# Mutations at the interface between a minibinder and a bacterial bAvd-like domain

An arginine stood out in the binding site, flanked along its helix by nonpolar side chains and able to offer a partner both a positive charge and a long stem to pack against. It belonged to the target, a bacterial bAvd-like domain-containing protein.

Target sequence: MALYYDLPVYRDTYALVLMLFKFTKEFPKEFKYSLAENMRRDALVLVRAIYRANKAENKQRELEDFMDGFELLKLEIRLCVDMKLLPMRKQAQLSALMGRIGRQVTGWKKANR

Starting 77-residue minibinder: MTFDELEKEFRRAFKNPEKTSKEDFLKLLKEMYNAAESESKNEEEQEEQALITLKLYKKVAKKFGVSPNFLSFIFDV

Structure prediction before any mutation:
Amino acid sequence: MALYYDLPVYRDTYALVLMLFKFTKEFPKEFKYSLAENMRRDALVLVRAIYRANKAENKQRELEDFMDGFELLKLEIRLCVDMKLLPMRKQAQLSALMGRIGRQVTGWKKANR
Amino acid sequence: MTFDELEKEFRRAFKNPEKTSKEDFLKLLKEMYNAAESESKNEEEQEEQALITLKLYKKVAKKFGVSPNFLSFIFDV
């Protein structure tokens, strides 16, 4: 049985948390204590969902909770782009990492039906 | 098709865009994004290929008058 922190999806989701903390650090003041703070919190919830899914006998609920939170984070990031808070290179980095995470969770969910 | 082949095809089609629909350009861009994810050698190459795809998406968005929000495009099913 693999430890949760050795899972590729855990490593990528943890990397996403670090990336979001880094990228939102430079947000203008009016976004720091609203959108940025919410995104940081919502990303941490995703890491917790992976930990819970790894421990759970029935993983489907925890993986569904992950996907719901992931959709919320996608909305928040789309708002960042519309608010011009993210330059193109950061958008590309986020898109690549989030694509990998989404694929990994979908595969994990299918493997445990 | 590889990412490089898809990029070449996009650029060729965009030189004479009257022969290619908005939907076909967007389909090529989705294929490029997916190729970057599945076929890149490492994270750095994937990120560079995603950036290329983003820049090309903005060209399509400008020409056809659609949202320049690349993340809305790729997160949409």

All structures and outcomes were computed, and none was measured by experiment. Each trial introduced mutations into the best binder so far, called the baseline.

## 1. E47L+L51F

With E47L+L51F, predicted affinity for the target worsened sharply. Binder F51 kept the leucine's contacts with target M88, R89 and A92, while L47 touched target A92 as well as Q93. Binder A50, however, lost target A92, and packing was also lost in helix 4. Crowding around the alanine was one possible cause, though neither mutation could be singled out.

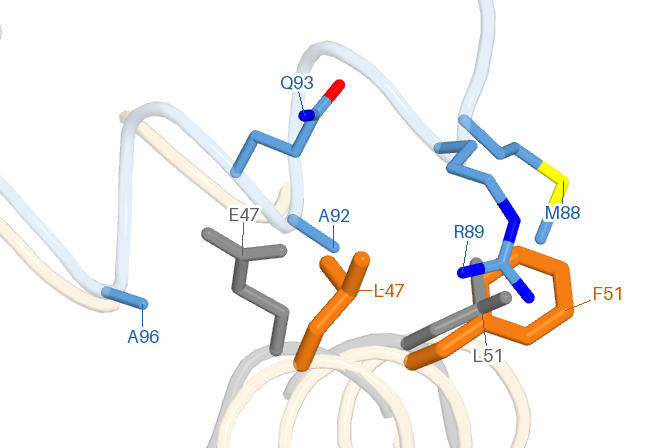
E47L+L51F beside target M88, R89, A92 and Q93, with old side chains in gray, new ones in orange and target residues in blue. In every panel, a dashed line is a polar contact in that particular model; the description keeps to bonds found in a majority of the models.

## 2. Y33E+I74P

The Y33E+I74P variant fell far short of the baseline in modelled binding. Binder Y33 had rested against target S95 and hydrogen-bonded to its backbone, whereas E33 found no lasting partner. Unlike the isoleucine, P74 only grazed that serine. The binder shifted, and its Q46 left target A96 and R100. Loss of the tyrosine, distortion of helix 4 by proline, or both may have been responsible.

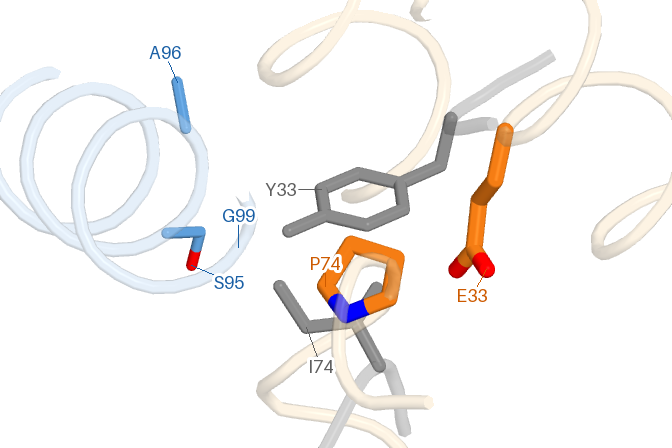
Y33E+I74P with target S95, A96 and G99.

## 3. F75E

F75E was predicted to make the binder less sticky toward the target. The phenylalanine had lain against target K74, R78 and M98. Glutamate formed a salt bridge with R78 but lost M98, suggesting that a charge pair could not replace the ring's nonpolar packing.

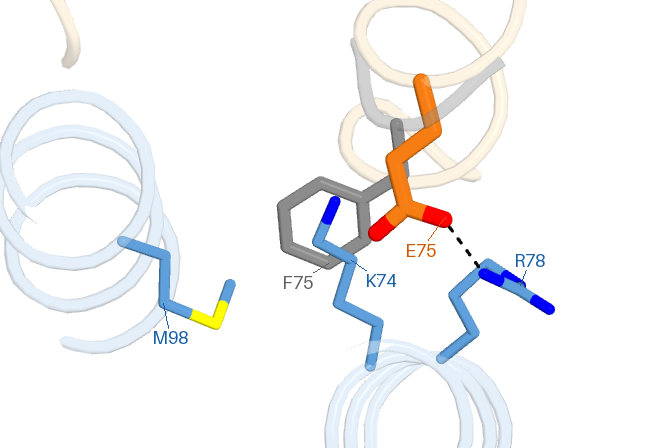
F75E with target K74, R78 and M98.

## 4. F75M

When F75M was applied, binding was expected to weaken greatly. Methionine retained target K74 and M98, but both it and binder S72 lost target R78, and binder D76 came near the like-charged target E71. Hydrophobicity alone seemed insufficient without the flat, rigid ring.

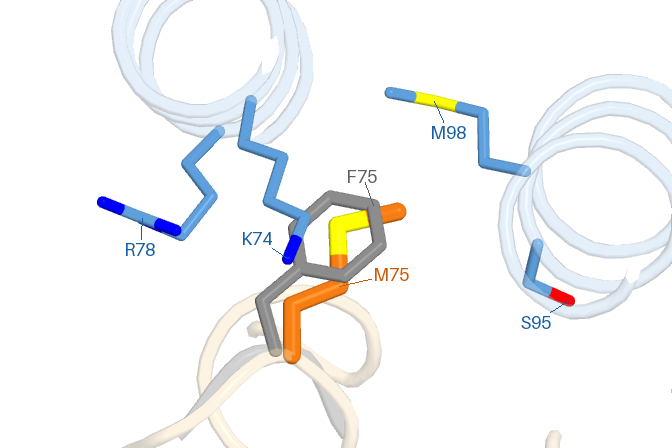
F75M with target K74, R78, S95 and M98.

## 5. E37L+L51Y

Once E37L+L51Y was made, the binder was predicted to grip more tightly, and this design became the baseline. Where binder E37 had touched only target G99, L37 also reached A96 and R103. Binder Y51 kept target M88, R89 and A92, while binder Q46 lost its hydrogen bond to the target A96 backbone. Leucine plausibly suited the shallow surface left by alanine and glycine, but the gain belonged to the pair.

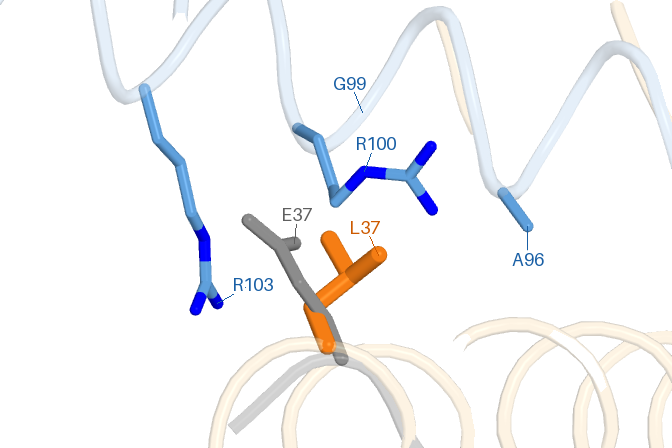
E37L with target A96, G99, R100 and R103.

## 6. T20G+N69S

Computed affinity dropped steeply with T20G+N69S. Binder N69, in the loop before helix 4, had touched target V81 and hydrogen-bonded to D82 and the R78 backbone. The shorter serine scarcely reached this patch. That was the likelier cause, although glycine at position 20, a loop site without steady target contact, could have loosened the fold.

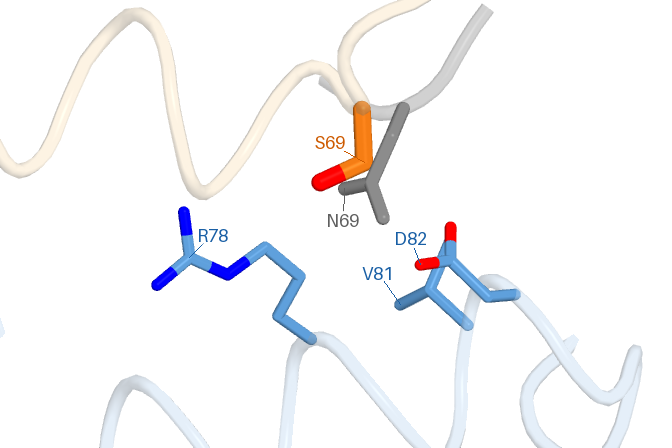
N69S with target R78, V81 and D82.

## 7. F70S

The F70S variant underperformed the baseline by a wide margin in predicted binding. Binder F70 had only brushed target Q91 and S95, and serine only brushed R78, so direct contacts explained little. The ring may have positioned its neighbours, since binder N69 changed its hydrogen bonding to target R78 and binder L71 lost target V81.

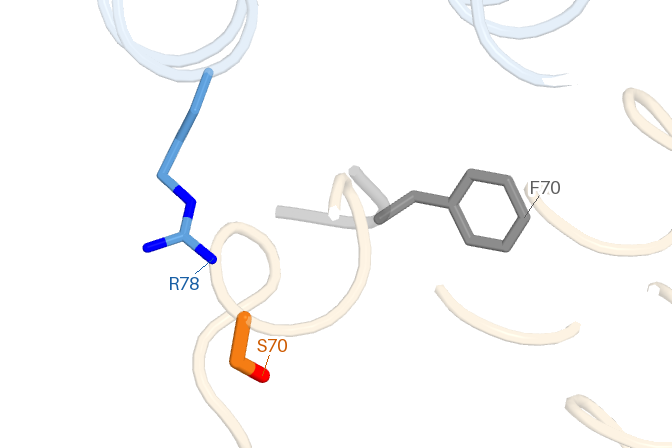
F70S near target R78, with the old binder laid onto the new pose.

## 8. L37E+N69D

L37E+N69D rendered the binder far less sticky in the prediction. No reliable pose emerged, so the new contacts were unknown. The pair removed the leucine covering target A96, G99 and R103 and put an acid where binder N69 had bonded to target D82, which could have caused repulsion.

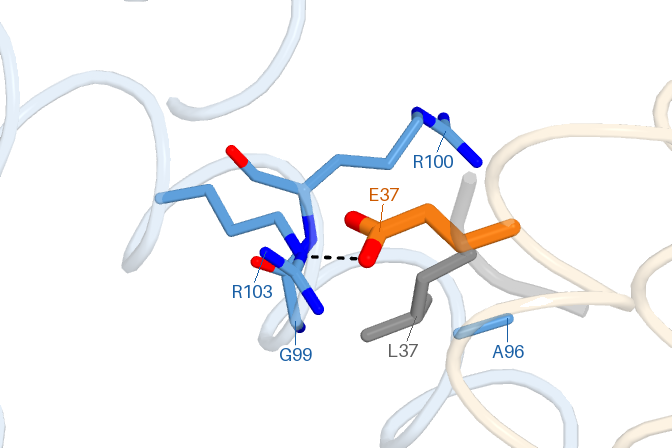
L37E with target A96, G99, R100 and R103.

## 9. E43D+F75Y

With E43D+F75Y applied, the interaction was expected to weaken. Binder D43 preserved the salt bridge to target R100 but no longer packed against it. Binder Y75 kept target K74 and lost R78 and M98. Either the shorter acid or a poorly accommodated ring hydroxyl could have accounted for the decline.

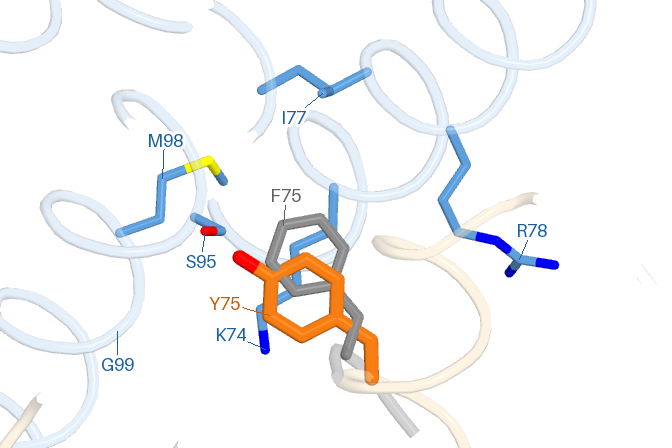
F75Y with target K74, R78 and M98.

## 10. Y51R+K58S

After Y51R+K58S, the modelled grip was much looser than the baseline's. Binder R51 held target A92 but lost M88 and R89, and S58 hardly reached the methionine on which the lysine had rested. The salt bridge from binder E48 to target R89 also disappeared. Uncovering M88 and placing a positive charge near R89 were both plausible costs.

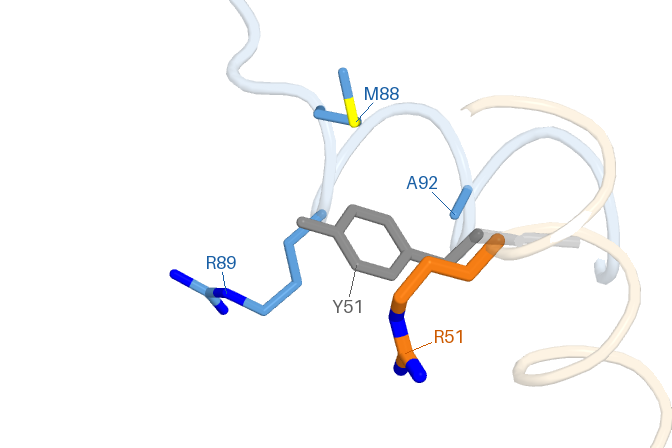
Y51R with target M88, R89 and A92.

## 11. D76L

Predicted affinity was maintained with D76L, and the baseline was kept. The aspartate, in the binder's terminal loop, had no stable partner, whereas leucine leaned on target R78. An added contact from this probably flexible tail appeared to be worth little.

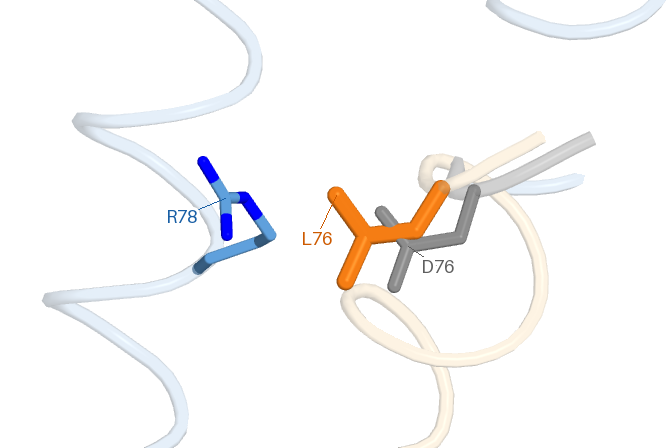
D76L with target R78.

## 12. E47N+E48D

The E47N+E48D variant paralleled the baseline in computed binding and was not carried forward. Binder N47 still touched target Q93, and binder D48 still formed a salt bridge with target R89. Shorter side chains were presumably tolerated here in helix 3 because both interactions survived.

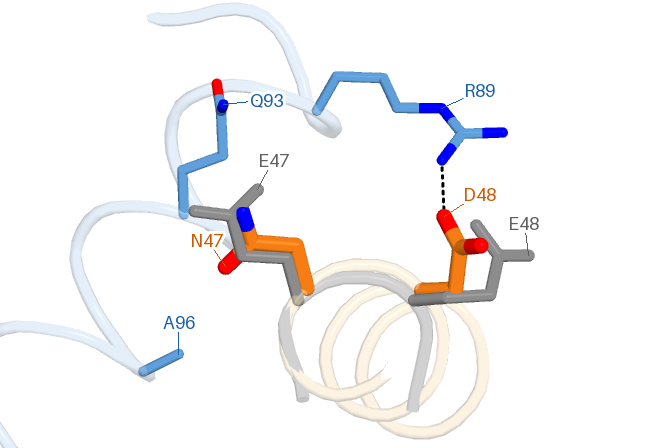
E47N+E48D with target R89, Q93 and A96.

## 13. L71F

L71F made the binder stickier in the prediction and joined E37L+L51Y in the baseline. The leucine in helix 4 had contacted target V81 and S95. Phenylalanine left V81 and settled among I77, R78, Q91, L94, S95 and M98, apparently filling a largely nonpolar groove between target helices. Binder F70 gained target S95, while binder F75 exchanged target R78 for S95 and G99.

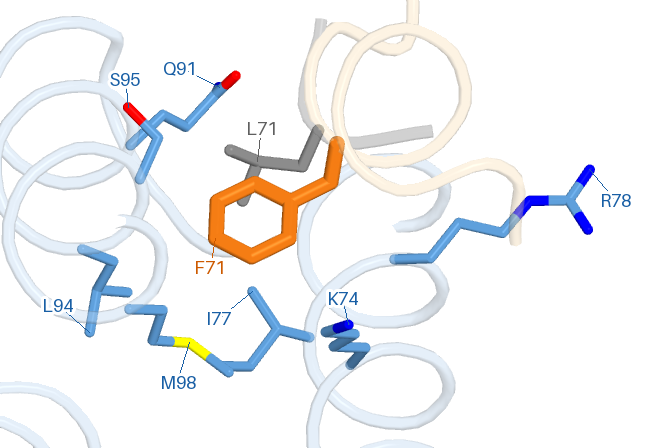
L71F with target I77, R78, Q91, L94, S95 and M98.

## 14. F70N

When F70N was introduced, binding was expected to weaken markedly. The ring's packing on target S95 gave way to a glancing contact with R78. Binder N69 lost its bond to the target R78 backbone, and binder F71 lost target L94 and M98. As with serine, a small polar replacement seemed to unsettle the residues on either side.

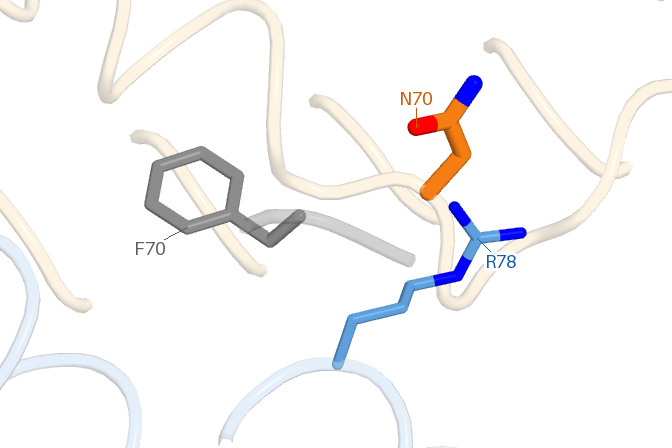
F70N near target R78, with the old binder laid onto the new pose.

## 15. F71Y+V77Y

Once F71Y+V77Y was made, the predicted grip loosened. Binder Y71 hydrogen-bonded to the backbone of target Q91 and S95 and touched V81, but lost R78 and M98. At the binder's end, Y77 gave up the valine's contacts with target K74 and R78. The new hydrogen bonds apparently did not offset the packing lost across the two sites.

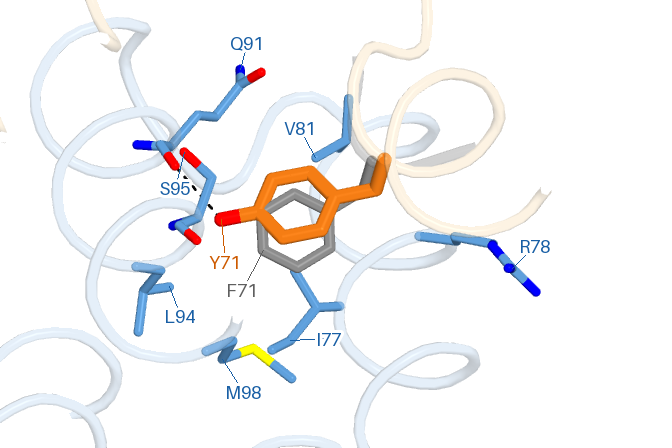
F71Y with target I77, V81, Q91, L94, S95 and M98.

## 16. Y51F

Modelled affinity held about level with Y51F, so the baseline kept its tyrosine. Both rings covered target M88, R89 and A92, implying that the hydroxyl contributed little. This also cast suspicion on E47L in the first trial, although the baseline had since changed.

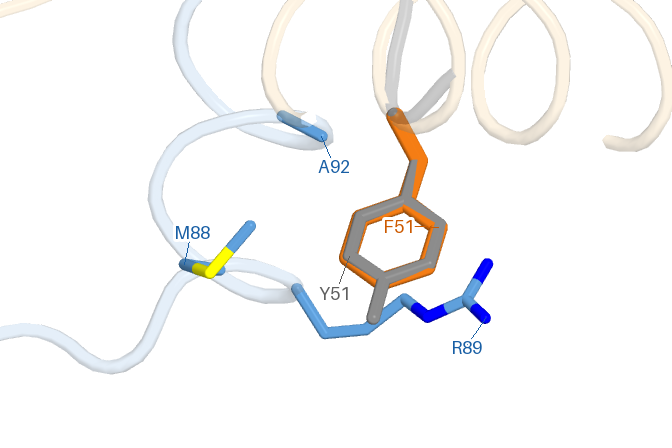
Y51F with target M88, R89 and A92.

## 17. F70E+F75T

The F70E+F75T variant trailed far behind the baseline in predicted binding. Binder E70 moved from target S95 to a hydrogen bond with Q91. Binder T75 kept target K74 and bonded to R78, but lost S95, M98 and G99. Binder F71 also lost target M98. Polar contacts again seemed a poor exchange for aromatic packing.

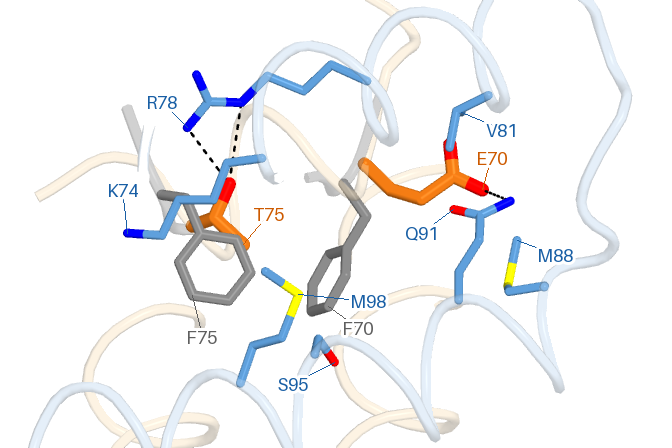
F70E+F75T with target K74, R78, Q91, S95 and M98.

## 18. N69H

N69H left the binder less sticky by computation. Histidine retained the hydrogen bond to target D82, but not the bond to the R78 backbone or the contact with V81. Asparagine's compact amide probably had the geometry to serve both polar partners at once.

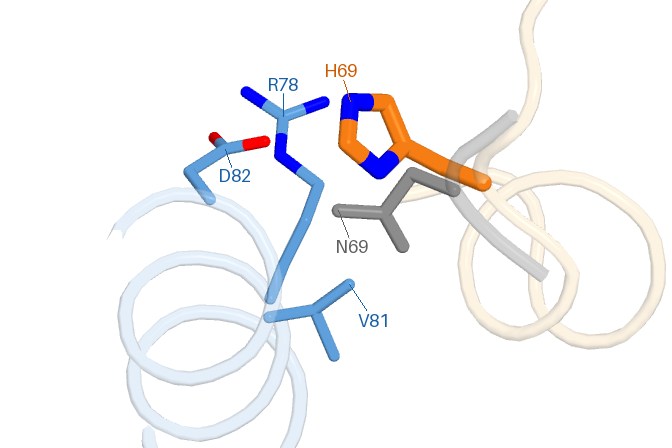
N69H with target R78, V81 and D82.

## 19. F71Q

With F71Q applied, binding was expected to weaken severely. Glutamine hydrogen-bonded to target S95 and the Q91 backbone but did not contact L94 or M98. Binder F70 and F75 both lost target S95. An amide appeared ill suited to the nonpolar part of the groove, even with partners for its polar atoms.

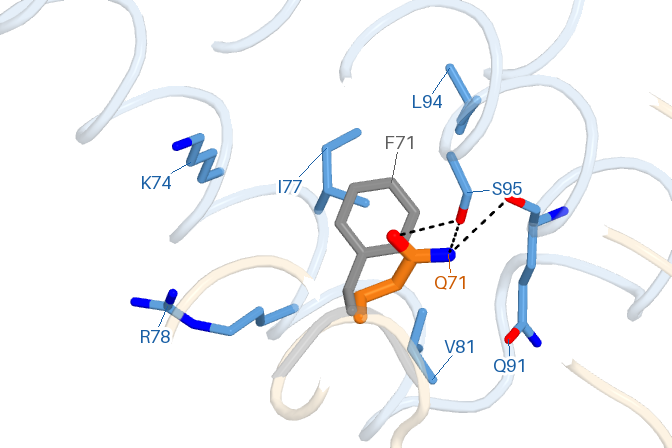
F71Q with target I77, R78, V81, Q91, L94 and S95.

## What the predictions favored

The best design carried E37L+L51Y+L71F and was predicted to bind far better than the starting design, with a confidently modelled interface.

Final sequence: MTFDELEKEFRRAFKNPEKTSKEDFLKLLKEMYNAALSESKNEEEQEEQAYITLKLYKKVAKKFGVSPNFFSFIFDV

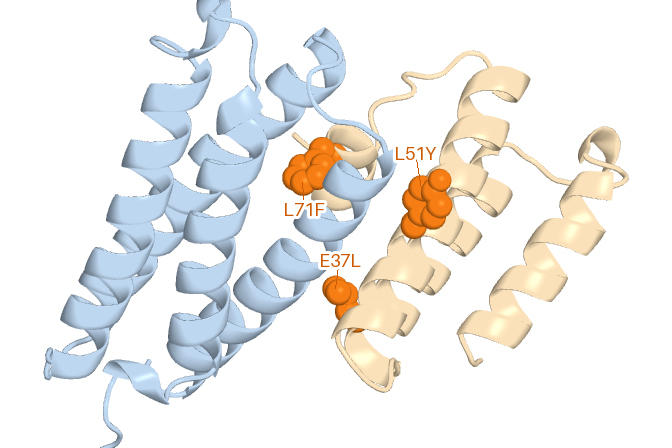
The final complex, with the target in pale blue, the binder in pale orange and the E37L+L51Y+L71F side chains as orange spheres.

The predictions favored a cluster of phenylalanines on binder helix 4: F71 in the groove by target I77, L94 and M98, F75 over target K74, M98 and G99, and F70 beside target S95, probably as a brace. Just before this helix, they favored asparagine at position 69, linking target D82 and the R78 backbone.

Elsewhere they favored leucine at binder position 37, over target A96, G99 and R103, together with tyrosine or phenylalanine at 51, over target M88, R89 and A92. The best design also retained Y33 against target S95 and acids at 43 and 48 facing target R100 and R89, respectively.

The changes to avoid were polar replacements for the helix 4 rings, methionine at 75 and loss of the asparagine at 69. Proline at 74 and arginine at 51 were also suspect, though each was tested only in a pair. Where aromatic packing was given up, new hydrogen bonds or salt bridges did not restore predicted affinity.